# Designing a Minibinder for a Xanthomonadaceae DUF2958 Domain

The most distinctive feature of this site is a loop phenylalanine, the first of two side by side, which offers a binder a broad, greasy aromatic face. The target is a DUF2958 domain-containing protein from Xanthomonadaceae. Structures and outcomes alike are computed by a structural model: they are likely, but nothing here has been measured.

Target: MPDIPNEANPLKPGEIYEDPFFHPCLCLGLDDAGFAWGVSLFDGSYPRQTDLYMSGIRRLTLEEAWEWRMRGPDAIAAIWLAEHPELQLP

Starting design: MSLEEEFLRAMGALKAVLLELLREYYRAGPERRPEVHRRIRALEKAMYEMIREYRREVARRRRRQ

Co-folded model of the target and the binder:
């Protein structure tokens, strides 16, 4: 069951999450507008900003982040596709 | 179709392409990985620009109301 940040349990600095572009990221903090800012554990890219229109973020366990980093999105791609069956490539 | 619906549909299509590029990165041998990564970065840059443009247009429409 995905662990989705929300108002009662918001994403916090130090937590690991999947951003809307599928990257496992380390949360560095939130800005004044409430957007999360992170650094990619896939390729080190920074800054990566997450907003509400790009929802699809979820917290990752350390094991999930490691599997993603070492094996790619297929470690967790089945979860994502099961939640979004309409998003198949033509 | 509304501005929001059009944006979400376009982003969904681009996210599907992005996921496939990420899969390709992990299937690729070391000789091809830098090129695949460059394509990932280029697509993400374009998607971030689309988000910025969308946010600006939403803000513009709010100010006119």
């Amino acid at each position: 069951m995905p662990d989705i940040p929300n108002e009662a349990n918001p994403l916090k600095p130090g937590e690991i999450y999947e951003d809307p572009f599928f990257h496992p990221c380390l949360c560095l903090g939130l800005d004044d507008a409430g957007f999360a800012w992170g650094v990619s554990l896939f390729d080190g890219s920074y800054p990566r900003q997450t907003d509400l229109y790009m929802s699809g973020i979820r917290r990752l366990t350390l094991e999930e982040a490691w599997e993603w980093r070492m094996r790619g999105p297929d470690a967790i791609a089945a979860i994502w596709l099961a939640e979004h069956p309409e998003l198949q490539l033509p | 179709m509304s501005l929001e619906e059009e944006f979400l549909r376009a982003m969904g299509a681009l996210k599907a392409v992005l996921l496939e590029l990420l899969r390709e990165y992990y299937r690729a041998g070391p000789e091809r990985r830098p090129e695949v990564h460059r394509r990932i970065r280029a697509l993400e840059k374009a998607m971030y620009e689309m988000i910025r443009e969308y946010r600006r247009e939403v803000a513009r429409r709010r100010r006119r109301q």

That phenylalanine is the target's F21. The binder is a small helical protein, and two of its helices face the site. Helix 2 covers F21 with M47, Y48 and I51, while E44 pairs with the target's H23 and R48. Helix 1 runs past the target's F22, F42, P73 and W80, and its Y26 nestles among W68 to P73 with a side-chain H-bond to the backbone of R69. Around this greasy centre lie charged target residues: D43, R48, D51 and D74.

Each step below applies its mutations to the incumbent, the best design so far.

## Step 1: Y25I and Y54L

Y25I and Y54L together score far below the incumbent, which stays the starting design. In helix 1, the binder's Y25 packs on the target's F42; in helix 2, Y54 has no steady contact. The model finds no reliable placement for the variant, so its new contacts are unknown. One plausible reason is that isoleucine gives F42 no aromatic partner, though Y54L could also contribute.

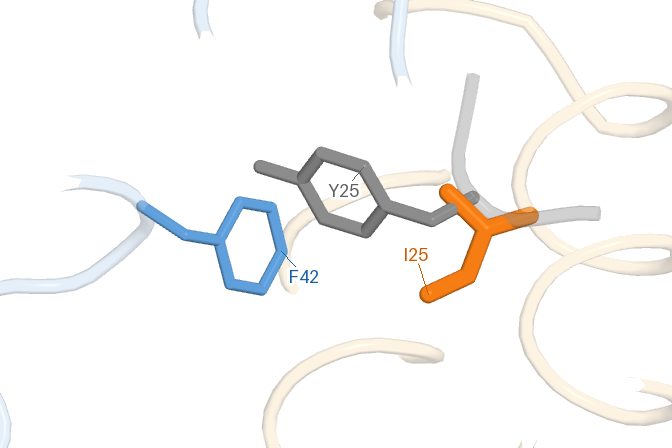
Close-up of Y25I near the target's F42, with the old side chain gray, the new one orange and the target blue, the variant being laid onto the earlier design's pose. In every panel, a dashed line is a polar contact in that particular model; only those that persist from model to model count as bonds in the text.

## Step 2: A13R and R23M

A13R and R23M, both in helix 1, score above the incumbent and are carried forward. R23 holds a salt bridge with the target's D74. M23 gives that up and instead packs on P73, D74 and A77, while the neighbouring A16 gains contact with W80. R13 only grazes L87. The likely reason is that a flexible, uncharged side chain suits the greasy surface around P73 and A77, but the two mutations are not separated.

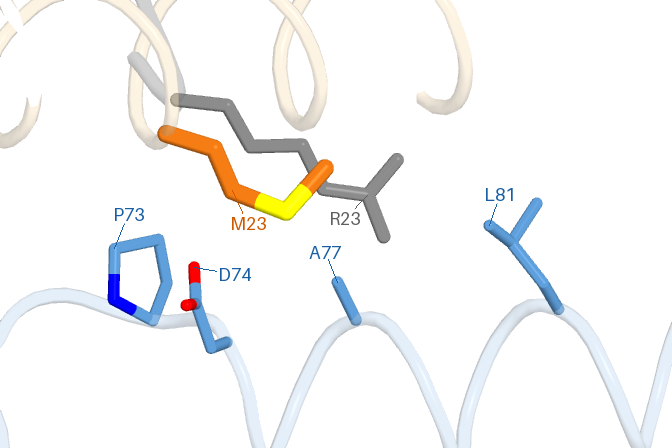
Close-up of R23M with the target's P73, D74, A77 and L81.

## Step 3: E44I and M47F

The helix 2 pair E44I and M47F scores far below the incumbent. E44 packs on the target's F21 and H23, H-bonds to H23 and forms a salt bridge with R48; M47 packs on F21. No dependable pose emerges for the variant. Isoleucine cannot replace the charge that pairs with R48, which probably hurts, but the share owed to M47F is unknown.

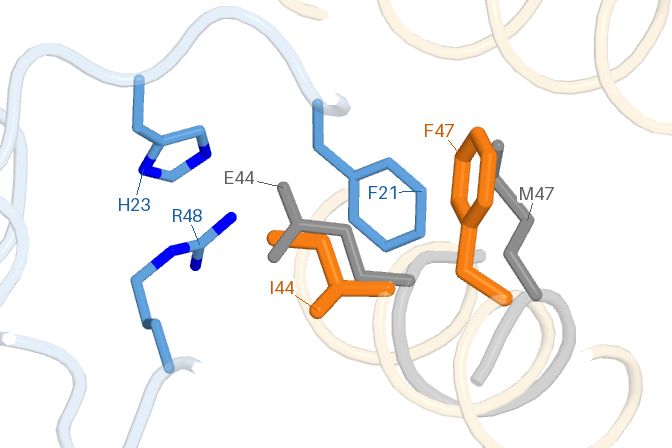
Close-up of E44I and M47F with the target's F21, H23 and R48, the variant laid onto the earlier design's pose.

## Step 4: E4R and E20A

E4R and E20A score above the incumbent, and both mutations stay. Neither original glutamate in helix 1 has a steady target contact. A20 now packs on the target's P90, and L19 and M23 both reach L89, while L22 loses P73 and M23 loses D74. A small, uncharged residue probably sits more easily beside P90 than glutamate does. R4 still touches nothing steadily, so the contacts say nothing about its part.

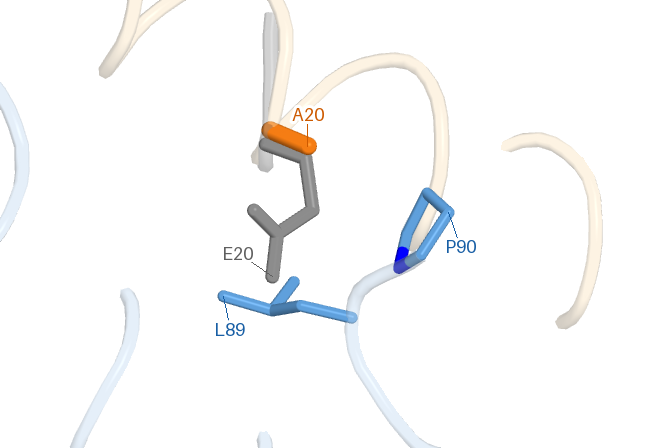
Close-up of E20A with the target's L89 and P90.

## Step 5: G12N and P30G

With G12N in helix 1 and P30G in the loop between the helices, the design scores level with the incumbent, so neither mutation is carried forward. G12 only brushes the target's W80 and L87, whereas N12 packs on W80. Position 30 has no steady contact before or after. The extra contact at W80 may be too modest to matter, or P30G may offset it.

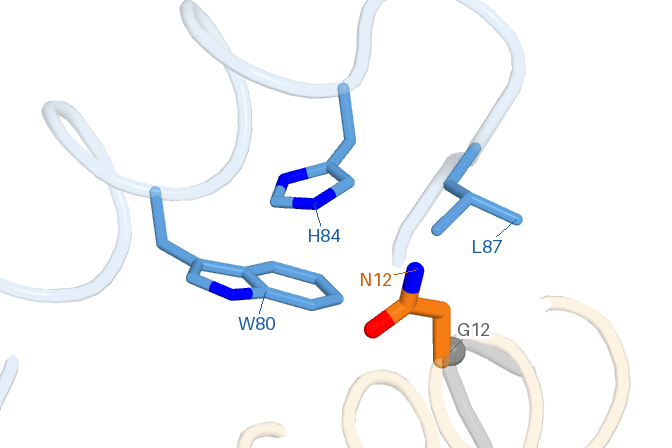
Close-up of G12N with the target's W80, H84 and L87.

## Step 6: M11I, Y25M and Y48D

The triple change M11I, Y25M and Y48D scores far below the incumbent. M11 merely grazes the target's F21, Y25 packs on F42, and Y48, in helix 2, packs on F21. The variant has no trustworthy pose. Y48D puts a charge where an aromatic ring meets F21, a likely penalty, while Y25M again removes the ring facing F42. The step cannot divide the blame.

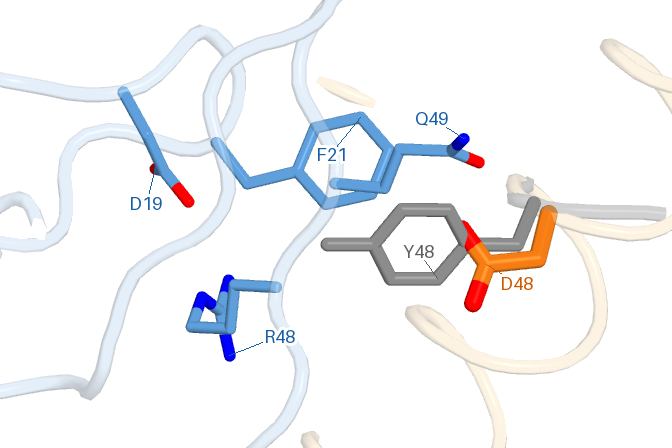
Close-up of Y48D with the target's D19, F21, R48 and Q49, the variant laid onto the earlier design's pose.

## Step 7: G12M and Y26F

G12M and Y26F, both in helix 1, score far below the incumbent. Y26 packs on the target's F42 and on the stretch W68 to G72, and its side chain H-bonds to the backbone of R69. Phenylalanine keeps the ring but lacks the hydroxyl needed for that bond, which may be why the model loses a settled pose. G12M also puts a much larger side chain near W80 and L87, so the cause remains shared.

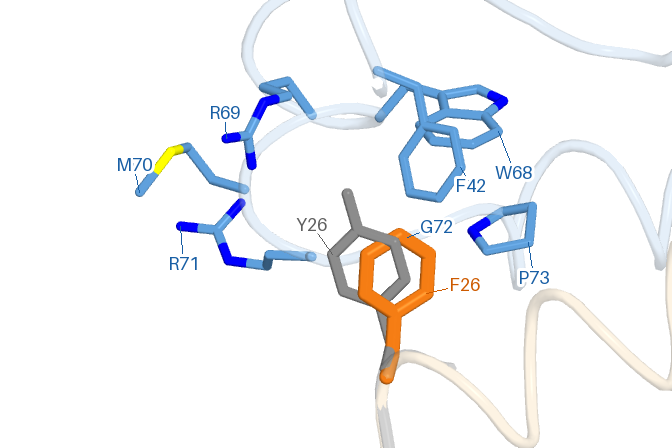
Close-up of Y26F with the target's F42, W68, R69, M70, R71, G72 and P73, the variant laid onto the earlier design's pose.

## Step 8: M23R and Y25L

M23R, which restores the original arginine, and Y25L together score far below the incumbent. This time the contacts are visible. R23 regains the salt bridge with the target's D74 but loses M23's packing on P73 and L89. L25 still packs on F42, and R55 gains a salt bridge with D51, while A20 loses P90. The gained charge pairs evidently do not make up for the rest; lost greasy contact at position 23 is one candidate reason, and the lost ring at 25 is another.

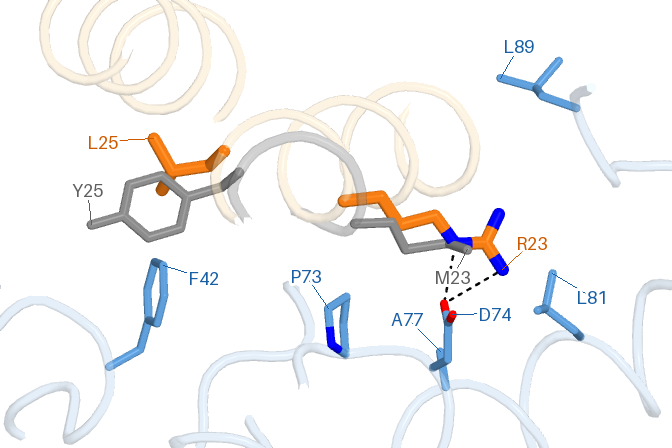
Close-up of M23R and Y25L with the target's F42, P73, D74, A77, L81 and L89.

## Step 9: Y26L and R55L

Y26L in helix 1 and R55L in helix 2 score far below the incumbent. Y26 has the broad packing and R69 backbone H-bond described above; R55 packs on the target's F35. The model offers no firm placement for either leucine. Leucine at 26 has neither ring nor hydroxyl, a probable reason for the drop, although R55L is not tested alone.

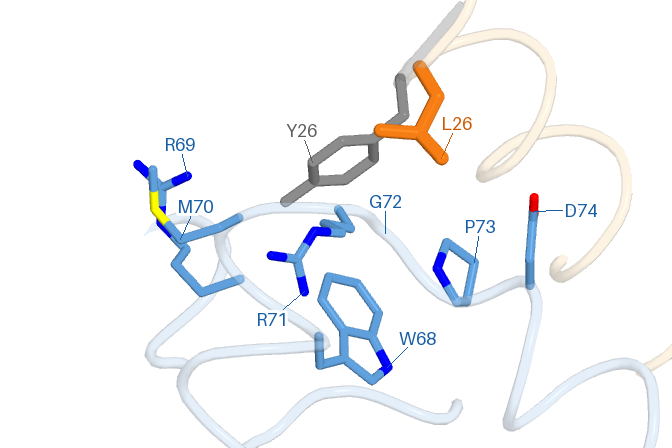
Close-up of Y26L with the target's W68, R69, M70, R71, G72, P73 and D74, the variant laid onto the earlier design's pose.

## Step 10: L22F and Y26F

L22F and Y26F, one turn apart in helix 1, score far below the incumbent. The binder shifts on the target. L22 had packed on F22, F42 and W68, but F22 of the binder only skims the target's F21. F26 has no steady contact at all, and M23 loses P73. The bulkier ring at position 22 may not fit where leucine did, and Y26F again removes the hydroxyl; either could drive the shift.

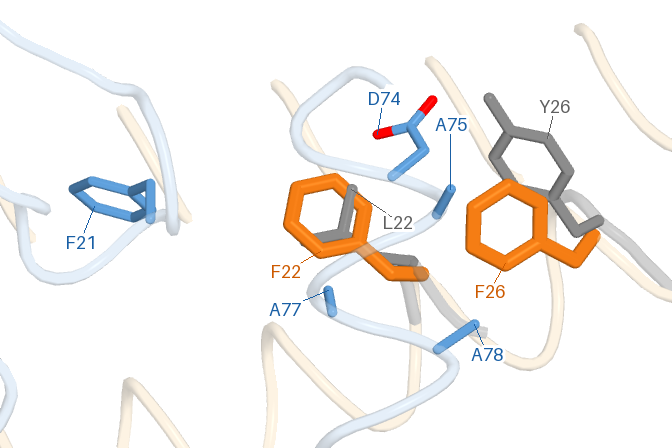
Close-up of Y26F and L22F with the target's F21, D74, A75, A77 and A78, the old binder laid onto the new pose.

## Step 11: Y26H and E44R

Y26H and E44R score far below the incumbent. These mutations alter two well-connected positions, one in each helix: Y26 against the target's F42 and W68 to G72, and E44 against F21, H23 and R48. No reliable pose results. E44R swaps a salt bridge with R48 for like charges, a likely reason, though Y26H also changes a position with extensive contacts.

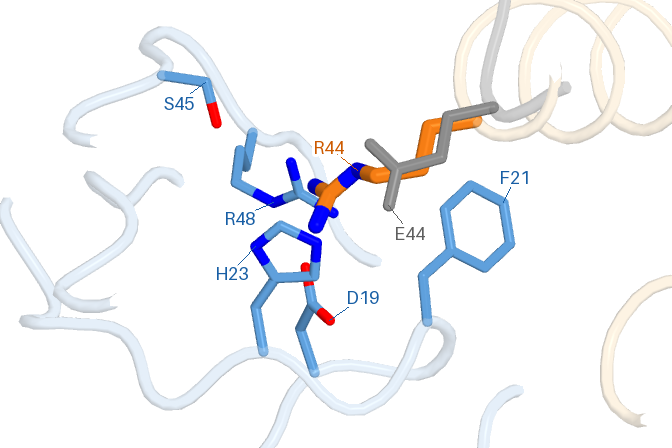
Close-up of E44R with the target's D19, F21, H23, S45 and R48, the variant laid onto the earlier design's pose.

## Step 12: M11F, G12N and I51Q

M11F, G12N and I51Q score above the incumbent, and all three are carried forward. F11, in helix 1, packs on the target's P20 and F21, where M11 only grazed F21. N12 packs on W80, as it did in step 5. In helix 2, Q51 keeps F21 and adds M54, which R55 also reaches, while L19 loses W80. The larger aromatic surface of F11 is a reasonable explanation, but the trio is never split.

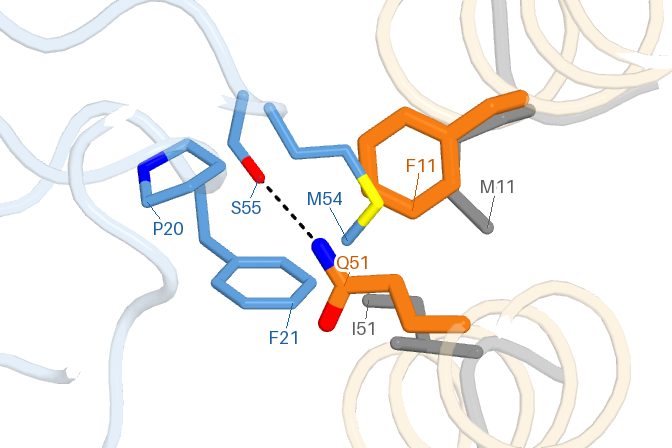
Close-up of I51Q and M11F with the target's P20, F21, M54 and S55.

## Step 13: M23E and H37F

M23E and H37F score below the incumbent. E23 still packs on the target's P73 but loses L89 and brings a negative charge close to D74, a probable source of repulsion. In helix 2, H37 H-bonds to D43; F37 trades that bond for packing on F42 and D43. Elsewhere, A20 loses P90 and Y48 loses F21.

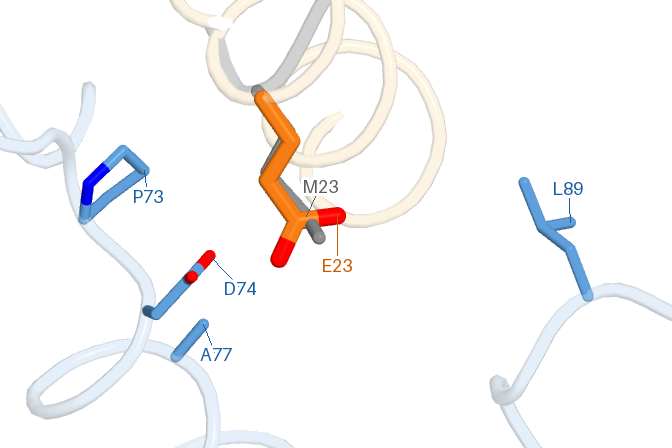
Close-up of M23E with the target's P73, D74, A77 and L89.

## Step 14: N12M, K15V and V17L

Three helix 1 mutations, N12M, K15V and V17L, score far below the incumbent. N12 packs on the target's W80, V17 just touches P90, and K15 packs on F22 and W80 while its side chain H-bonds to the backbone of P20. The variant's pose is not dependable. Valine cannot make K15's side-chain H-bond, which is a likely part of the loss.

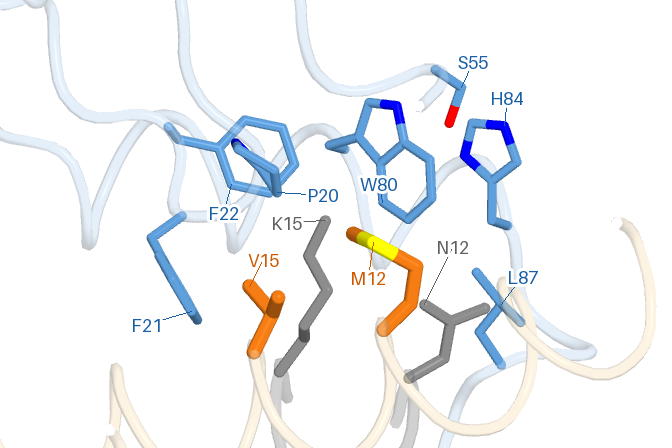
Close-up of N12M and K15V with the target's P20, F21, F22, S55, W80, H84 and L87.

## Step 15: L19M and L22Y

L19M and L22Y, in helix 1, score below the incumbent, even though the contact list grows. M19 keeps the target's F22, P73, A77 and L89 and adds I76. Y22 packs on F21, F22, H23, F42, W68 and P73, with H-bonds to H23 and the backbone of F21. These contacts do not explain the lower score.

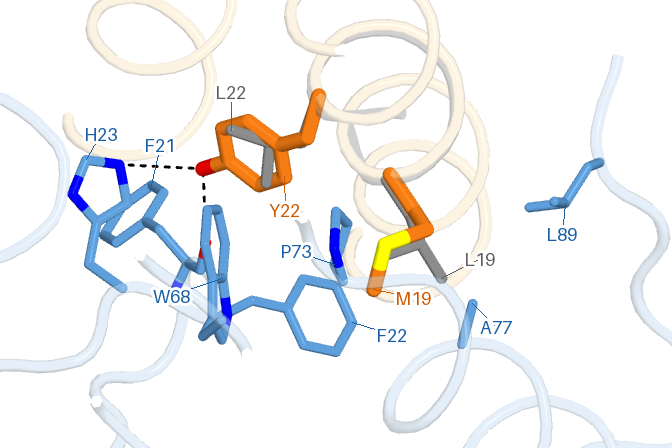
Close-up of L22Y and L19M with the target's F21, F22, H23, W68, P73, A77 and L89.

## Step 16: M23L and M47E

M23L and M47E score below the incumbent. L23 packs on the target's P73 and D74 but loses L89. In helix 2, E47 still packs on F21, yet it sets a charged group against a greasy ring, which may be the less comfortable match. Which mutation matters more is unresolved.

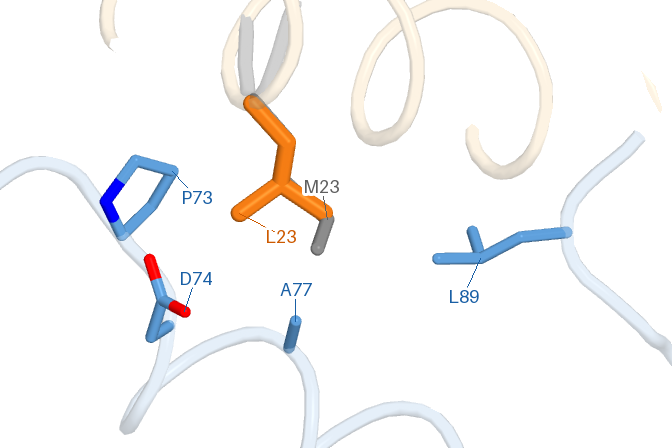
Close-up of M23L with the target's P73, D74, A77 and L89.

## Step 17: L18I, R41T and E44Y

L18I, R41T and E44Y score far below the incumbent. L18, in helix 1, packs on the target's F21; in helix 2, R41 H-bonds to S45 despite lying near the like-charged R48, and E44 binds H23 and R48. The model gives no settled pose. Tyrosine lacks the negative charge that E44 offers R48, a likely reason, with the other two mutations still in play.

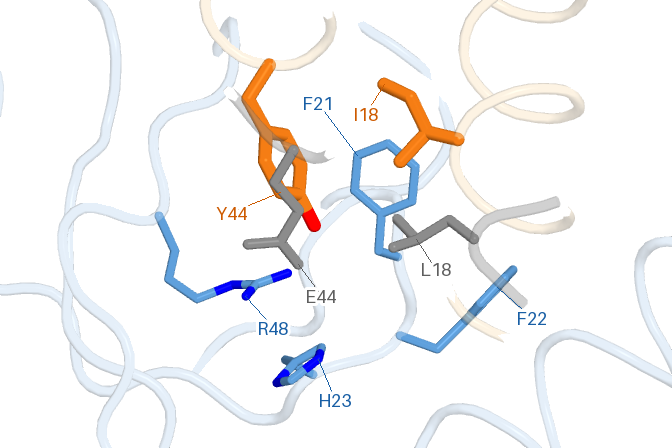
Close-up of E44Y and L18I with the target's F21, F22, H23 and R48.

## The best design

The best design is the incumbent from step 12, which carries E4R, M11F, G12N, A13R, E20A, R23M and I51Q. It scores far above the starting design, and the model is confident of its predicted interface.

Final design: MSLREEFLRAFNRLKAVLLALLMEYYRAGPERRPEVHRRIRALEKAMYEMQREYRREVARRRRRQ

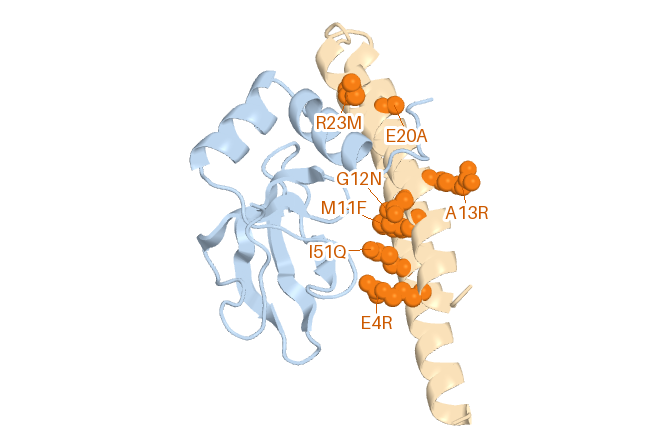
The whole final complex, with the target pale blue, the binder pale orange and the side chains that differ from the start shown as orange spheres.

## What this target wants from a binder

The predictions favor a greasy, aromatic-rich interface held in place by a few well-matched polar contacts. Almost every lesson comes from combined mutations, so each is a lead, not a proof.

Around the target's F21, the favored design uses F11, L18, M47, Y48 and Q51. Aspartate at 48 and glutamate at 47 both appear in lower-scoring variants, so charge there looks unwise. M47F also loses, but alongside E44I.

Position 44 favors glutamate, which can pair with H23 and R48. Isoleucine, arginine and tyrosine all appear in far lower-scoring designs.

Position 26 favors tyrosine, whose ring covers F42 and the W68 to G72 stretch while its hydroxyl allows the H-bond to R69's backbone. Phenylalanine, leucine and histidine all accompany large drops. At 25, tyrosine is likewise the safest choice against F42, since isoleucine, methionine and leucine fare far worse in combination.

Position 23 favors methionine beside P73 and L89. Arginine can pair with D74 and still lose out, glutamate brings like charge, and leucine also sits in a lower-scoring pair. At 22, leucine is worth keeping: neither phenylalanine nor tyrosine helps, even when tyrosine adds contacts.

At the edges, keep K15 for P20's backbone, F22 and W80, and a small residue at 20 beside P90. Asparagine at 12 is acceptable against W80, whereas methionine there appears only in much weaker predictions. H37 and R41 offer polar contacts to D43 and S45, and replacing either has not helped so far.

The most useful next test is to make these mutations one at a time.